User: My target is the OmpA-like transmembrane domain-containing outer membrane protein of Aquabacterium sp., possibly just one domain of it: MPLRLTEGRRDMKQILMASLLALTAASASAQVEKVYAGGSLGWAKIPTTCAAGETCKDNSVGYKVYVGYDDTAKIAGELGYINFGKSKVDAGTDHAELKAHAVTLALAFKQQLDTGLKGVLRLGAANVSAKETSNFGFADKGSGWNIYGGVGAEYDIMPGLKAAASLDVTKGGTDGGDSGTLYLLSAGVQYHF

The starting design is this 63-residue minibinder: GILELKLDKKGRLYVYTIKPDYPPPFRVGRMKVKSKEEAYEIYEKAYKKHSKDYDVYLIIEDN

Folding the sequences together gives this model.
Amino acid sequence: MPLRLTEGRRDMKQILMASLLALTAASASAQVEKVYAGGSLGWAKIPTTCAAGETCKDNSVGYKVYVGYDDTAKIAGELGYINFGKSKVDAGTDHAELKAHAVTLALAFKQQLDTGLKGVLRLGAANVSAKETSNFGFADKGSGWNIYGGVGAEYDIMPGLKAAASLDVTKGGTDGGDSGTLYLLSAGVQYHF
Amino acid sequence: GILELKLDKKGRLYVYTIKPDYPPPFRVGRMKVKSKEEAYEIYEKAYKKHSKDYDVYLIIEDN
Repeated sequence: MPLRLTEGRRDMKQILMASLLALTAASASAQVEKVYAGGSLGWAKIPTTCAAGETCKDNSVGYKVYVGYDDTAKIAGELGYINFGKSKVDAGTDHAELKAHAVTLALAFKQQLDTGLKGVLRLGAANVSAKETSNFGFADKGSGWNIYGGVGAEYDIMPGLKAAASLDVTKGGTDGGDSGTLYLLSAGVQYHF
Repeated sequence: GILELKLDKKGRLYVYTIKPDYPPPFRVGRMKVKSKEEAYEIYEKAYKKHSKDYDVYLIIEDN
């Protein structure tokens, strides 16, 4: 029986299983032309406060991958994964780091802004997981559901392919720590089947 | 150096290092514990692992 050692890896397995179930459901419905998938890279921030004598770096590279279903021309459902990278605190030879990621479930509200350009508002929930570790091997973990929001834009490049940019925001933290706001500002591509 | 474990009134266990060459305490751990017994377990593990290089002790703020 798989037990507590795999608690952090359960989030990855759950993401893979959910993705497989979504793909299976879309295939069974025979409406694959409403399905899209996207990926983006960017700048992630996990705001972190340093004490005097410490150095902080609270931003890093992050990414988002997602699948969506265009229910109408203006409304889609999305299932996504956001990696918020990491935040680091250093003091001499000692260090601590905080990593976070989220699984998102959202409605995407899309509005034509110009020829080939749509604005996107995302509202939903995220299951946010965070882990803080240090060079002494102490670890603090946490996960939970929080509100998720985002704003973005989509631009038509060619049939089936769009450029996409977004700012994604949610909250999260470890069980021992305070909850904080997580940001990802990213750009990438979106493929429509 | 010193490895200080401090349990606050809210059940959060903080772990700090204090070194002669870098006197400000640096937090290397923070975790929520359900009981004083869990805090003692974490202390015993830290003592076993680090007592060769650090003076390891536990402070409990219970009052």

Where does it sit?

Expert: It covers target strands and loops that offer an aromatic pair, Phe136 and Phe138, a patch around Ala91 and Asp94, and the acidic Glu132 and Asp178. All structures and binding changes here are computed predictions, not laboratory measurements. Each mutant is compared with the parent, the best design so far.

User: Binder Ala46, in the helix, grazes target Phe138. Would you expect A46R to loosen the hold?

Expert: Yes, the predicted hold loosens, so the parent stays. The mutant has no reliable placement, perhaps because a long, charged arginine fits poorly beside that ring.

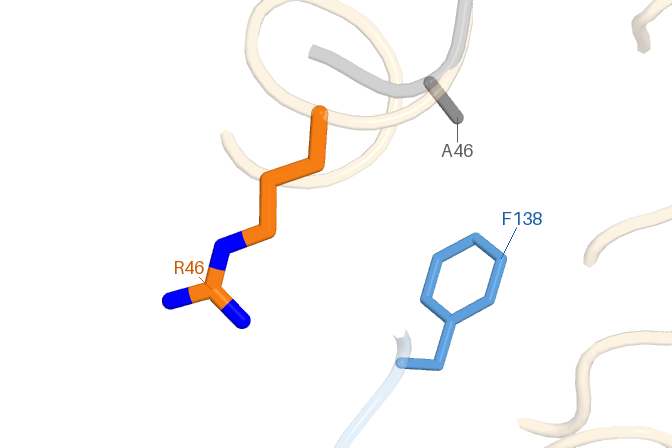
A46R overlaid on the parent's pose near target Phe138, with the old side chain gray, the new one orange and target residues blue. Here and below, any dashes link polar atoms that lie close in one sampled model; some don't hold up in repeat predictions, and the text doesn't count them.

User: Binder loop residue Tyr22 hydrogen-bonds to the target's Gly53 backbone and rests against Ala91. How does Y22T fare?

Expert: About equally in the predictions, and the parent is kept. Threonine makes no lasting target contact, suggesting that the tyrosine's contacts are dispensable in this parent.

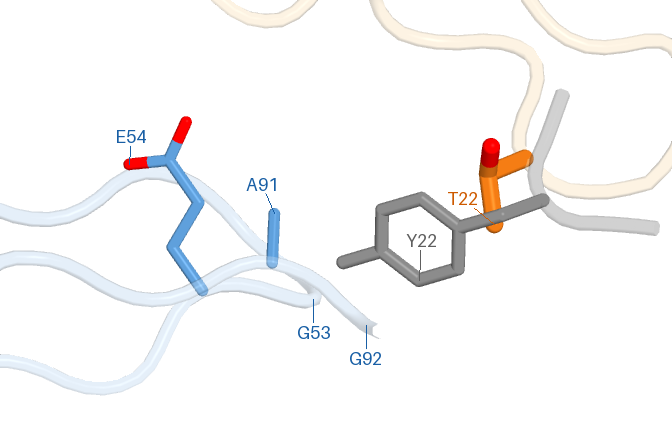
Y22T with target Gly53, Glu54, Ala91 and Gly92.

User: Thr17, in the binder's second strand, hydrogen-bonds to target Asp94 and touches Phe136. Is T17V expected to bind less well than the parent?

Expert: No, better binding is predicted, and this becomes the parent. Valine loses the hydrogen bond but keeps the Phe136 contact. A methyl in place of the hydroxyl probably suits that aromatic neighbour.

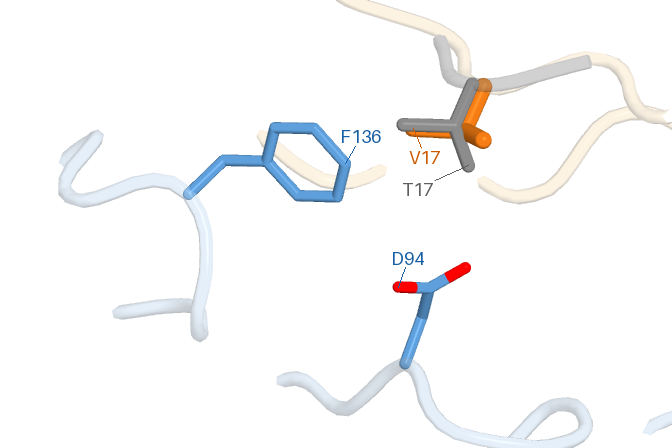
T17V with target Asp94 and Phe136.

User: Phe26, in the binder's third strand, nestles against target Glu54, Val89, Ala91, Asp94 and His95. How does F26W affect the favourability of binding?

Expert: It is predicted to drop sharply, so phenylalanine stays. No convincing arrangement emerges; the larger indole may not fit this patch.

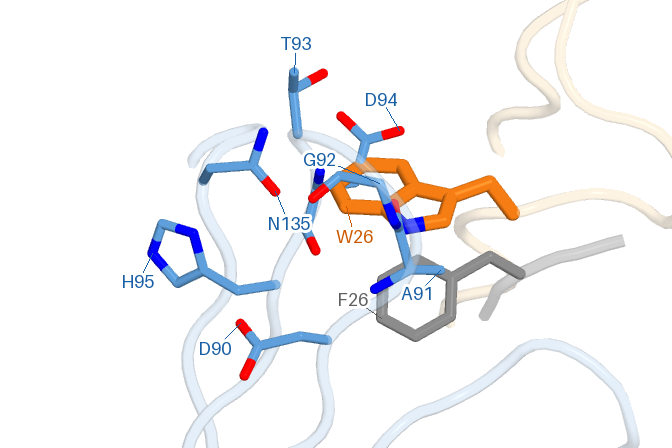
F26W overlaid on the parent's pose, with target Asp90 through His95 and Asn135.

User: Binder Val15, in the second strand, touches target Phe138. With Phe26 also replaced in its patch, is V15W plus F26K tighter or looser?

Expert: Far looser, by prediction, and both are dropped. The binder's position is uncertain. Lysine may forfeit the ring's packing and tryptophan may crowd Phe138, but their effects cannot be separated.

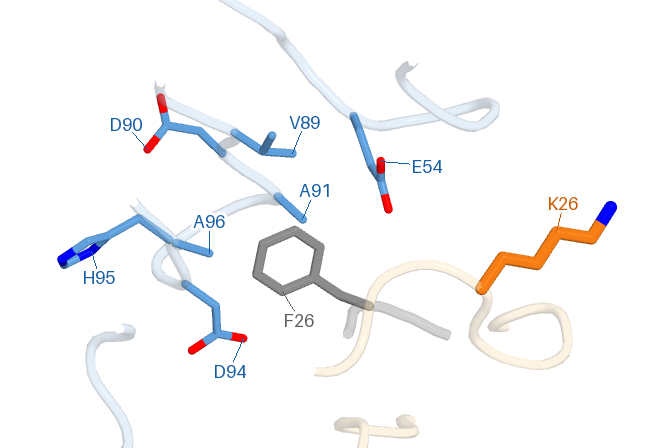
F26K overlaid on the parent's pose, with target residues including Glu54, Val89 and Asp94.

User: Binder Val15 and third-strand Met31 both lean on target Phe138. How does V15I with M31K fare?

Expert: It fares better in the predictions, and both carry forward. Ile15 still meets Phe138, while Lys31 only brushes target Asp140 and Gly176. Isoleucine may fill the space better, or lysine may suit the acidic surroundings; neither is tested alone.

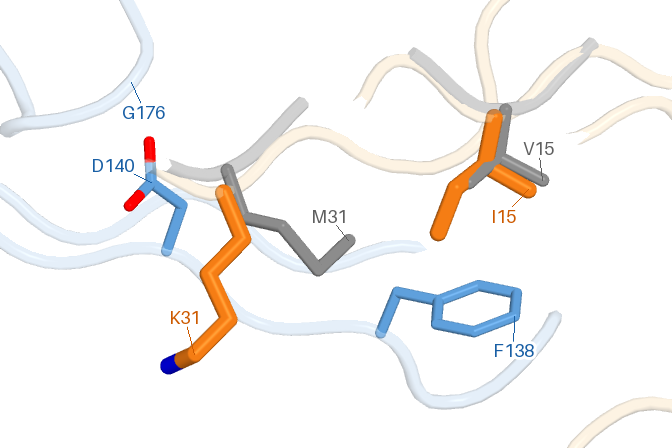
V15I and M31K with target Phe138, Asp140 and Gly176.

User: Binder Tyr22 now contacts target Gly53, Ala91 and Gly92. Binder Val28, in the third strand, touches target Phe136 and Phe138, and its backbone hydrogen-bonds to Ser134. Would you expect Y22A with V28N to loosen the hold?

Expert: Yes, the modelled hold loosens greatly, and the parent stands. No dependable pose is found. Since losing Tyr22 is tolerated in an earlier parent, polar asparagine beside the aromatic pair is the likelier, though unproven, cause.

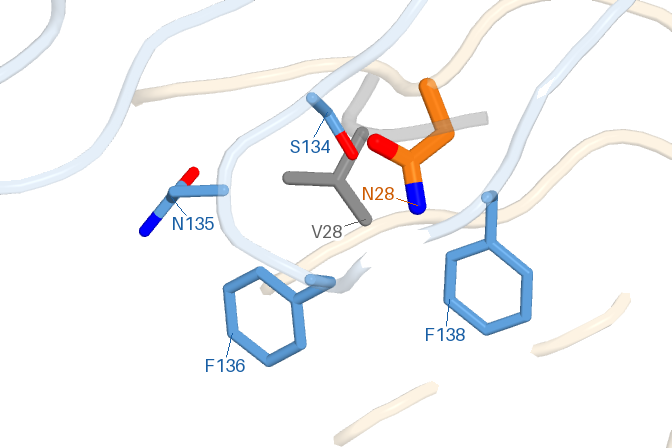
V28N overlaid on the parent's pose, with target Ser134, Asn135, Phe136 and Phe138.

User: Binder Phe26 covers the target's Ala91 patch, and binder Val28 its aromatic pair. Is weaker binding expected from F26I with V28L?

Expert: Yes, much weaker binding is predicted, so neither is kept. The mutant cannot be placed with confidence. Both replacements are hydrophobic, which suggests that shape matters at one or both positions.

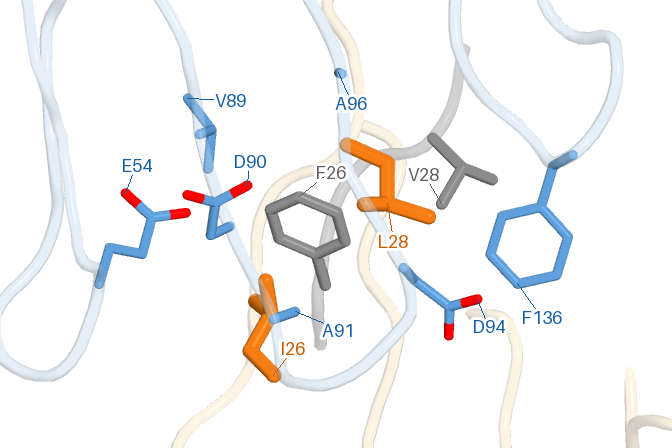
F26I and V28L with target residues including Val89, Ala91 and Phe136.

User: Binder strand residues Arg12 and Arg27 form salt bridges with target Asp178 and Glu132, respectively. How does R12L with R27D affect the favourability of binding?

Expert: Computed favourability falls steeply, so both arginines stay. The docking is unresolved. Neither new residue can form those bridges, and aspartate may also repel Glu132.

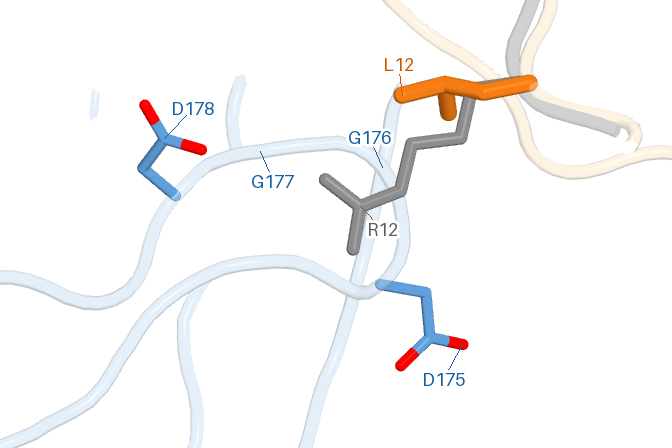
R12L with target Asp175, Gly176, Gly177 and Asp178.

User: Binder Lys31 skims target Asp140 and Gly176, while binder Phe26 occupies its usual patch. Is F26W with K31Y tighter or looser?

Expert: It is predicted to be much looser and is set aside. The binder shifts: Trp26 meets target Asp94, Ala96, Ser134 and Phe136 and hydrogen-bonds to Glu132. Binder Tyr31 touches target Phe138 and hydrogen-bonds to the Ala139 backbone.

Binder Arg30 gains a salt bridge to target Asp175, but binder Leu3, Lys19 and Tyr22 lose interactions with target Phe136, Thr93 and Gly53, respectively. The new contacts apparently fail to compensate, consistent with F26W alone.

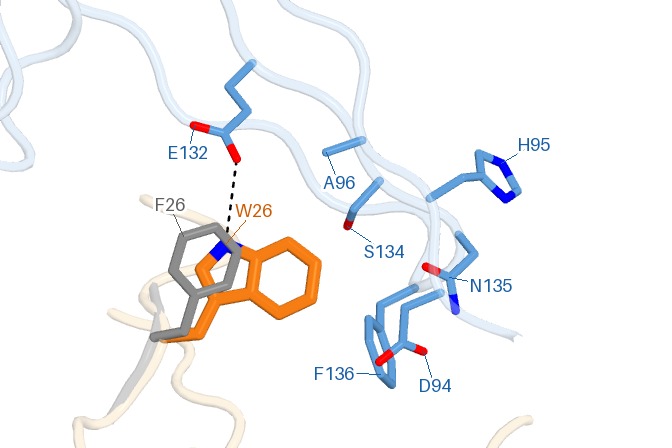
F26W with the parent overlaid on the new pose, near target residues including Asp94, Glu132 and Phe136.

User: Binder Val17 rests on target Phe136, and binder Phe26 on the Ala91 patch. Would you expect V17F with F26M to loosen the hold?

Expert: Yes, a far looser hold is expected, and the parent remains. No trustworthy pose appears. The added ring may crowd Phe136, and flexible methionine may be a poor substitute for a flat ring.

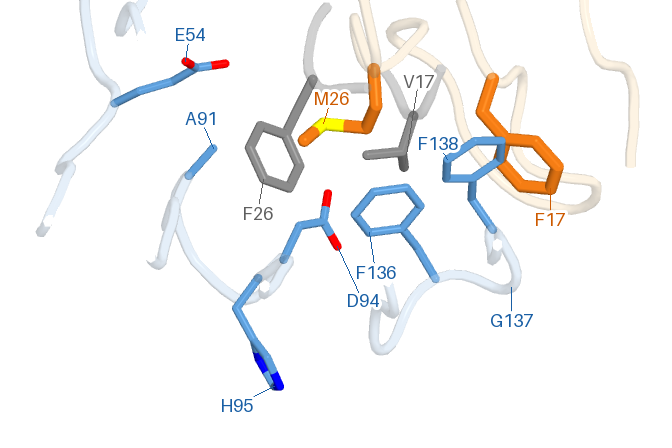
V17F and F26M with target residues including Ala91, Asp94, Phe136 and Phe138.

User: Binder Gly29, further along Phe26's strand, lightly touches target Phe138. How does F26Y with G29R fare?

Expert: Far worse, by prediction, so both are discarded. Its placement is unclear. The extra hydroxyl may not fit the Ala91 patch, or arginine may need room that glycine does not.

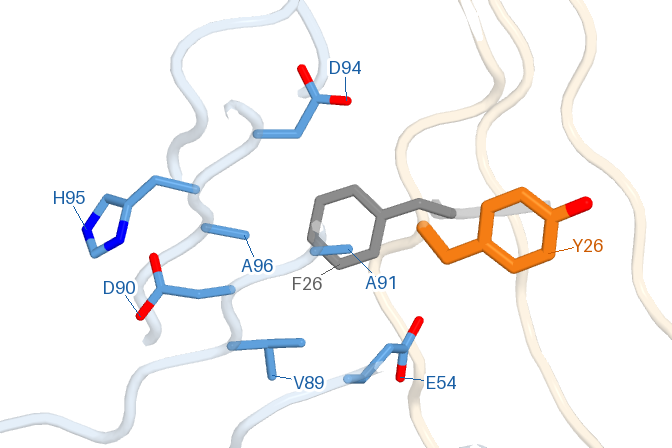
F26Y with target residues including Glu54, Val89, Asp94 and His95.

User: Binder loop residue Lys19 hydrogen-bonds to target Thr93 and forms a salt bridge with Asp94. Binder Lys32, in the third strand, lies against target Asp175. Is K19D with K32R expected to bind less well than the parent?

Expert: Yes, weaker binding is predicted, and the lysines stay. Asp19 has no stable target contact, while Arg32 hydrogen-bonds to the Asp175 backbone. Reversing the charge near Asp94 plausibly outweighs that gain.

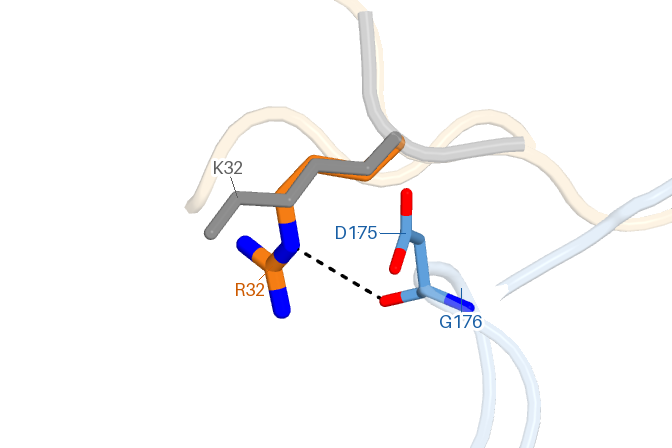
K32R with target Asp175 and Gly176.

User: Binder Lys6, in the first strand, has no lasting target contact, and loop residue Pro24 just reaches target Ala52. How does K6Y with P24S affect the favourability of binding?

Expert: Predicted favourability rises, making this the parent. Ser24 hydrogen-bonds to the Ala52 backbone, while Tyr6 finds no steady partner. Binder Tyr22 trades its hydrogen bond to target Gly53 for ones to the Ala91 backbone and Asp94, against which it also packs. Serine may let the loop settle differently, though its effect is not isolated.

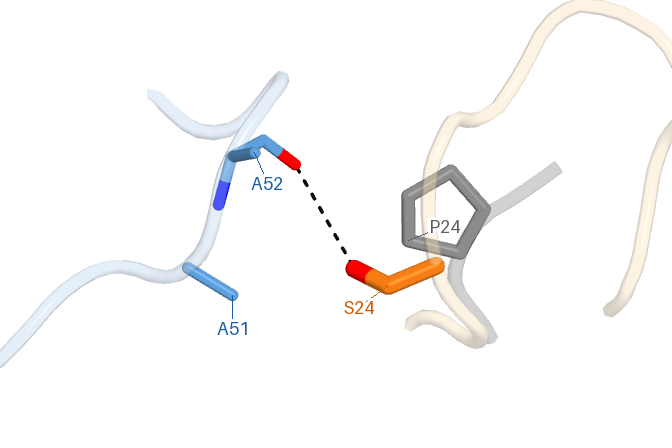
P24S with target Ala51 and Ala52.

User: In that binder loop, Pro23 lies against target Ala52 and Gly53. Is P23L tighter or looser?

Expert: Neither; predicted affinity roughly matches the parent's, and proline stays. Leucine retains the Ala52 contact, suggesting that the proline ring is not essential.

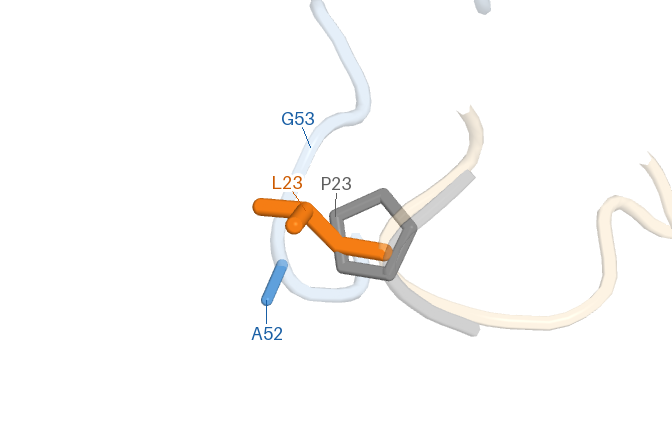
P23L with target Ala52 and Gly53.

User: Tyr54, in the binder's fourth strand, presses on target Phe136. Would you expect Y54A to loosen the hold?

Expert: Yes, the modelled hold loosens, so tyrosine stays. Alanine keeps no steady target contact, probably leaving Phe136 less well covered.

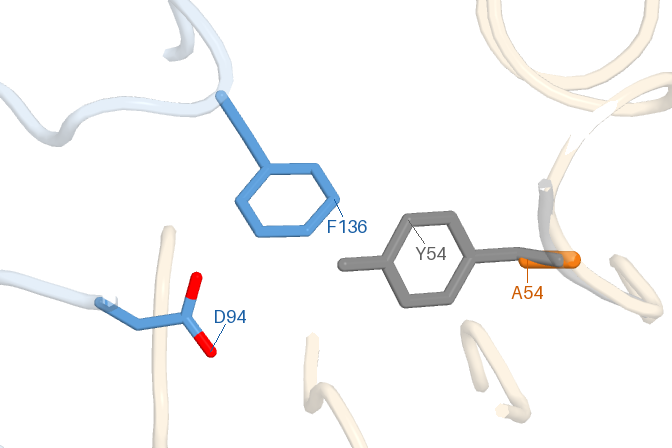
Y54A with target Asp94 and Phe136.

User: Which design is best overall?

Expert: The one carrying K6Y, V15I, T17V, P24S and M31K, which has a confidently modelled interface and is predicted to bind far better than the start: GILELYLDKKGRLYIYVIKPDYPSPFRVGRKKVKSKEEAYEIYEKAYKKHSKDYDVYLIIEDN

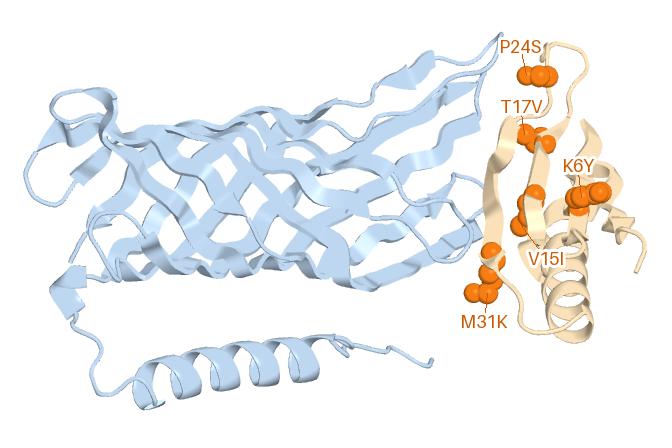
The final complex, with the target pale blue, the binder pale orange and side chains that differ from the start as orange spheres.

User: What does this target want from a binder?

Expert: The predictions favor close, largely nonpolar packing around its aromatic pair. Binder Leu3, Val17, His50 and Tyr54 cover target Phe136, binder Ile15 and Ala46 meet target Phe138, and binder Val28 spans both. They also favor binder Phe26 on the Ala91 patch: every mutant replacing it fares far worse, although only tryptophan is tested alone.

Around this core, they favor positive binder side chains facing target acids: Arg12 at Asp178, Lys19 at Asp94, and Arg27 and Arg30 at Glu132. The binder loop at positions 22 to 24 is more tolerant, and its preferred version hydrogen-bonds to the target backbone.

They argue against arginine at binder position 46 and against trimming Tyr54 to alanine. Less certainly, since the evidence comes from paired replacements, they discourage large rings at 15 and 17, replacing Val28, arginine at 29, and acidic side chains at 19 and 27.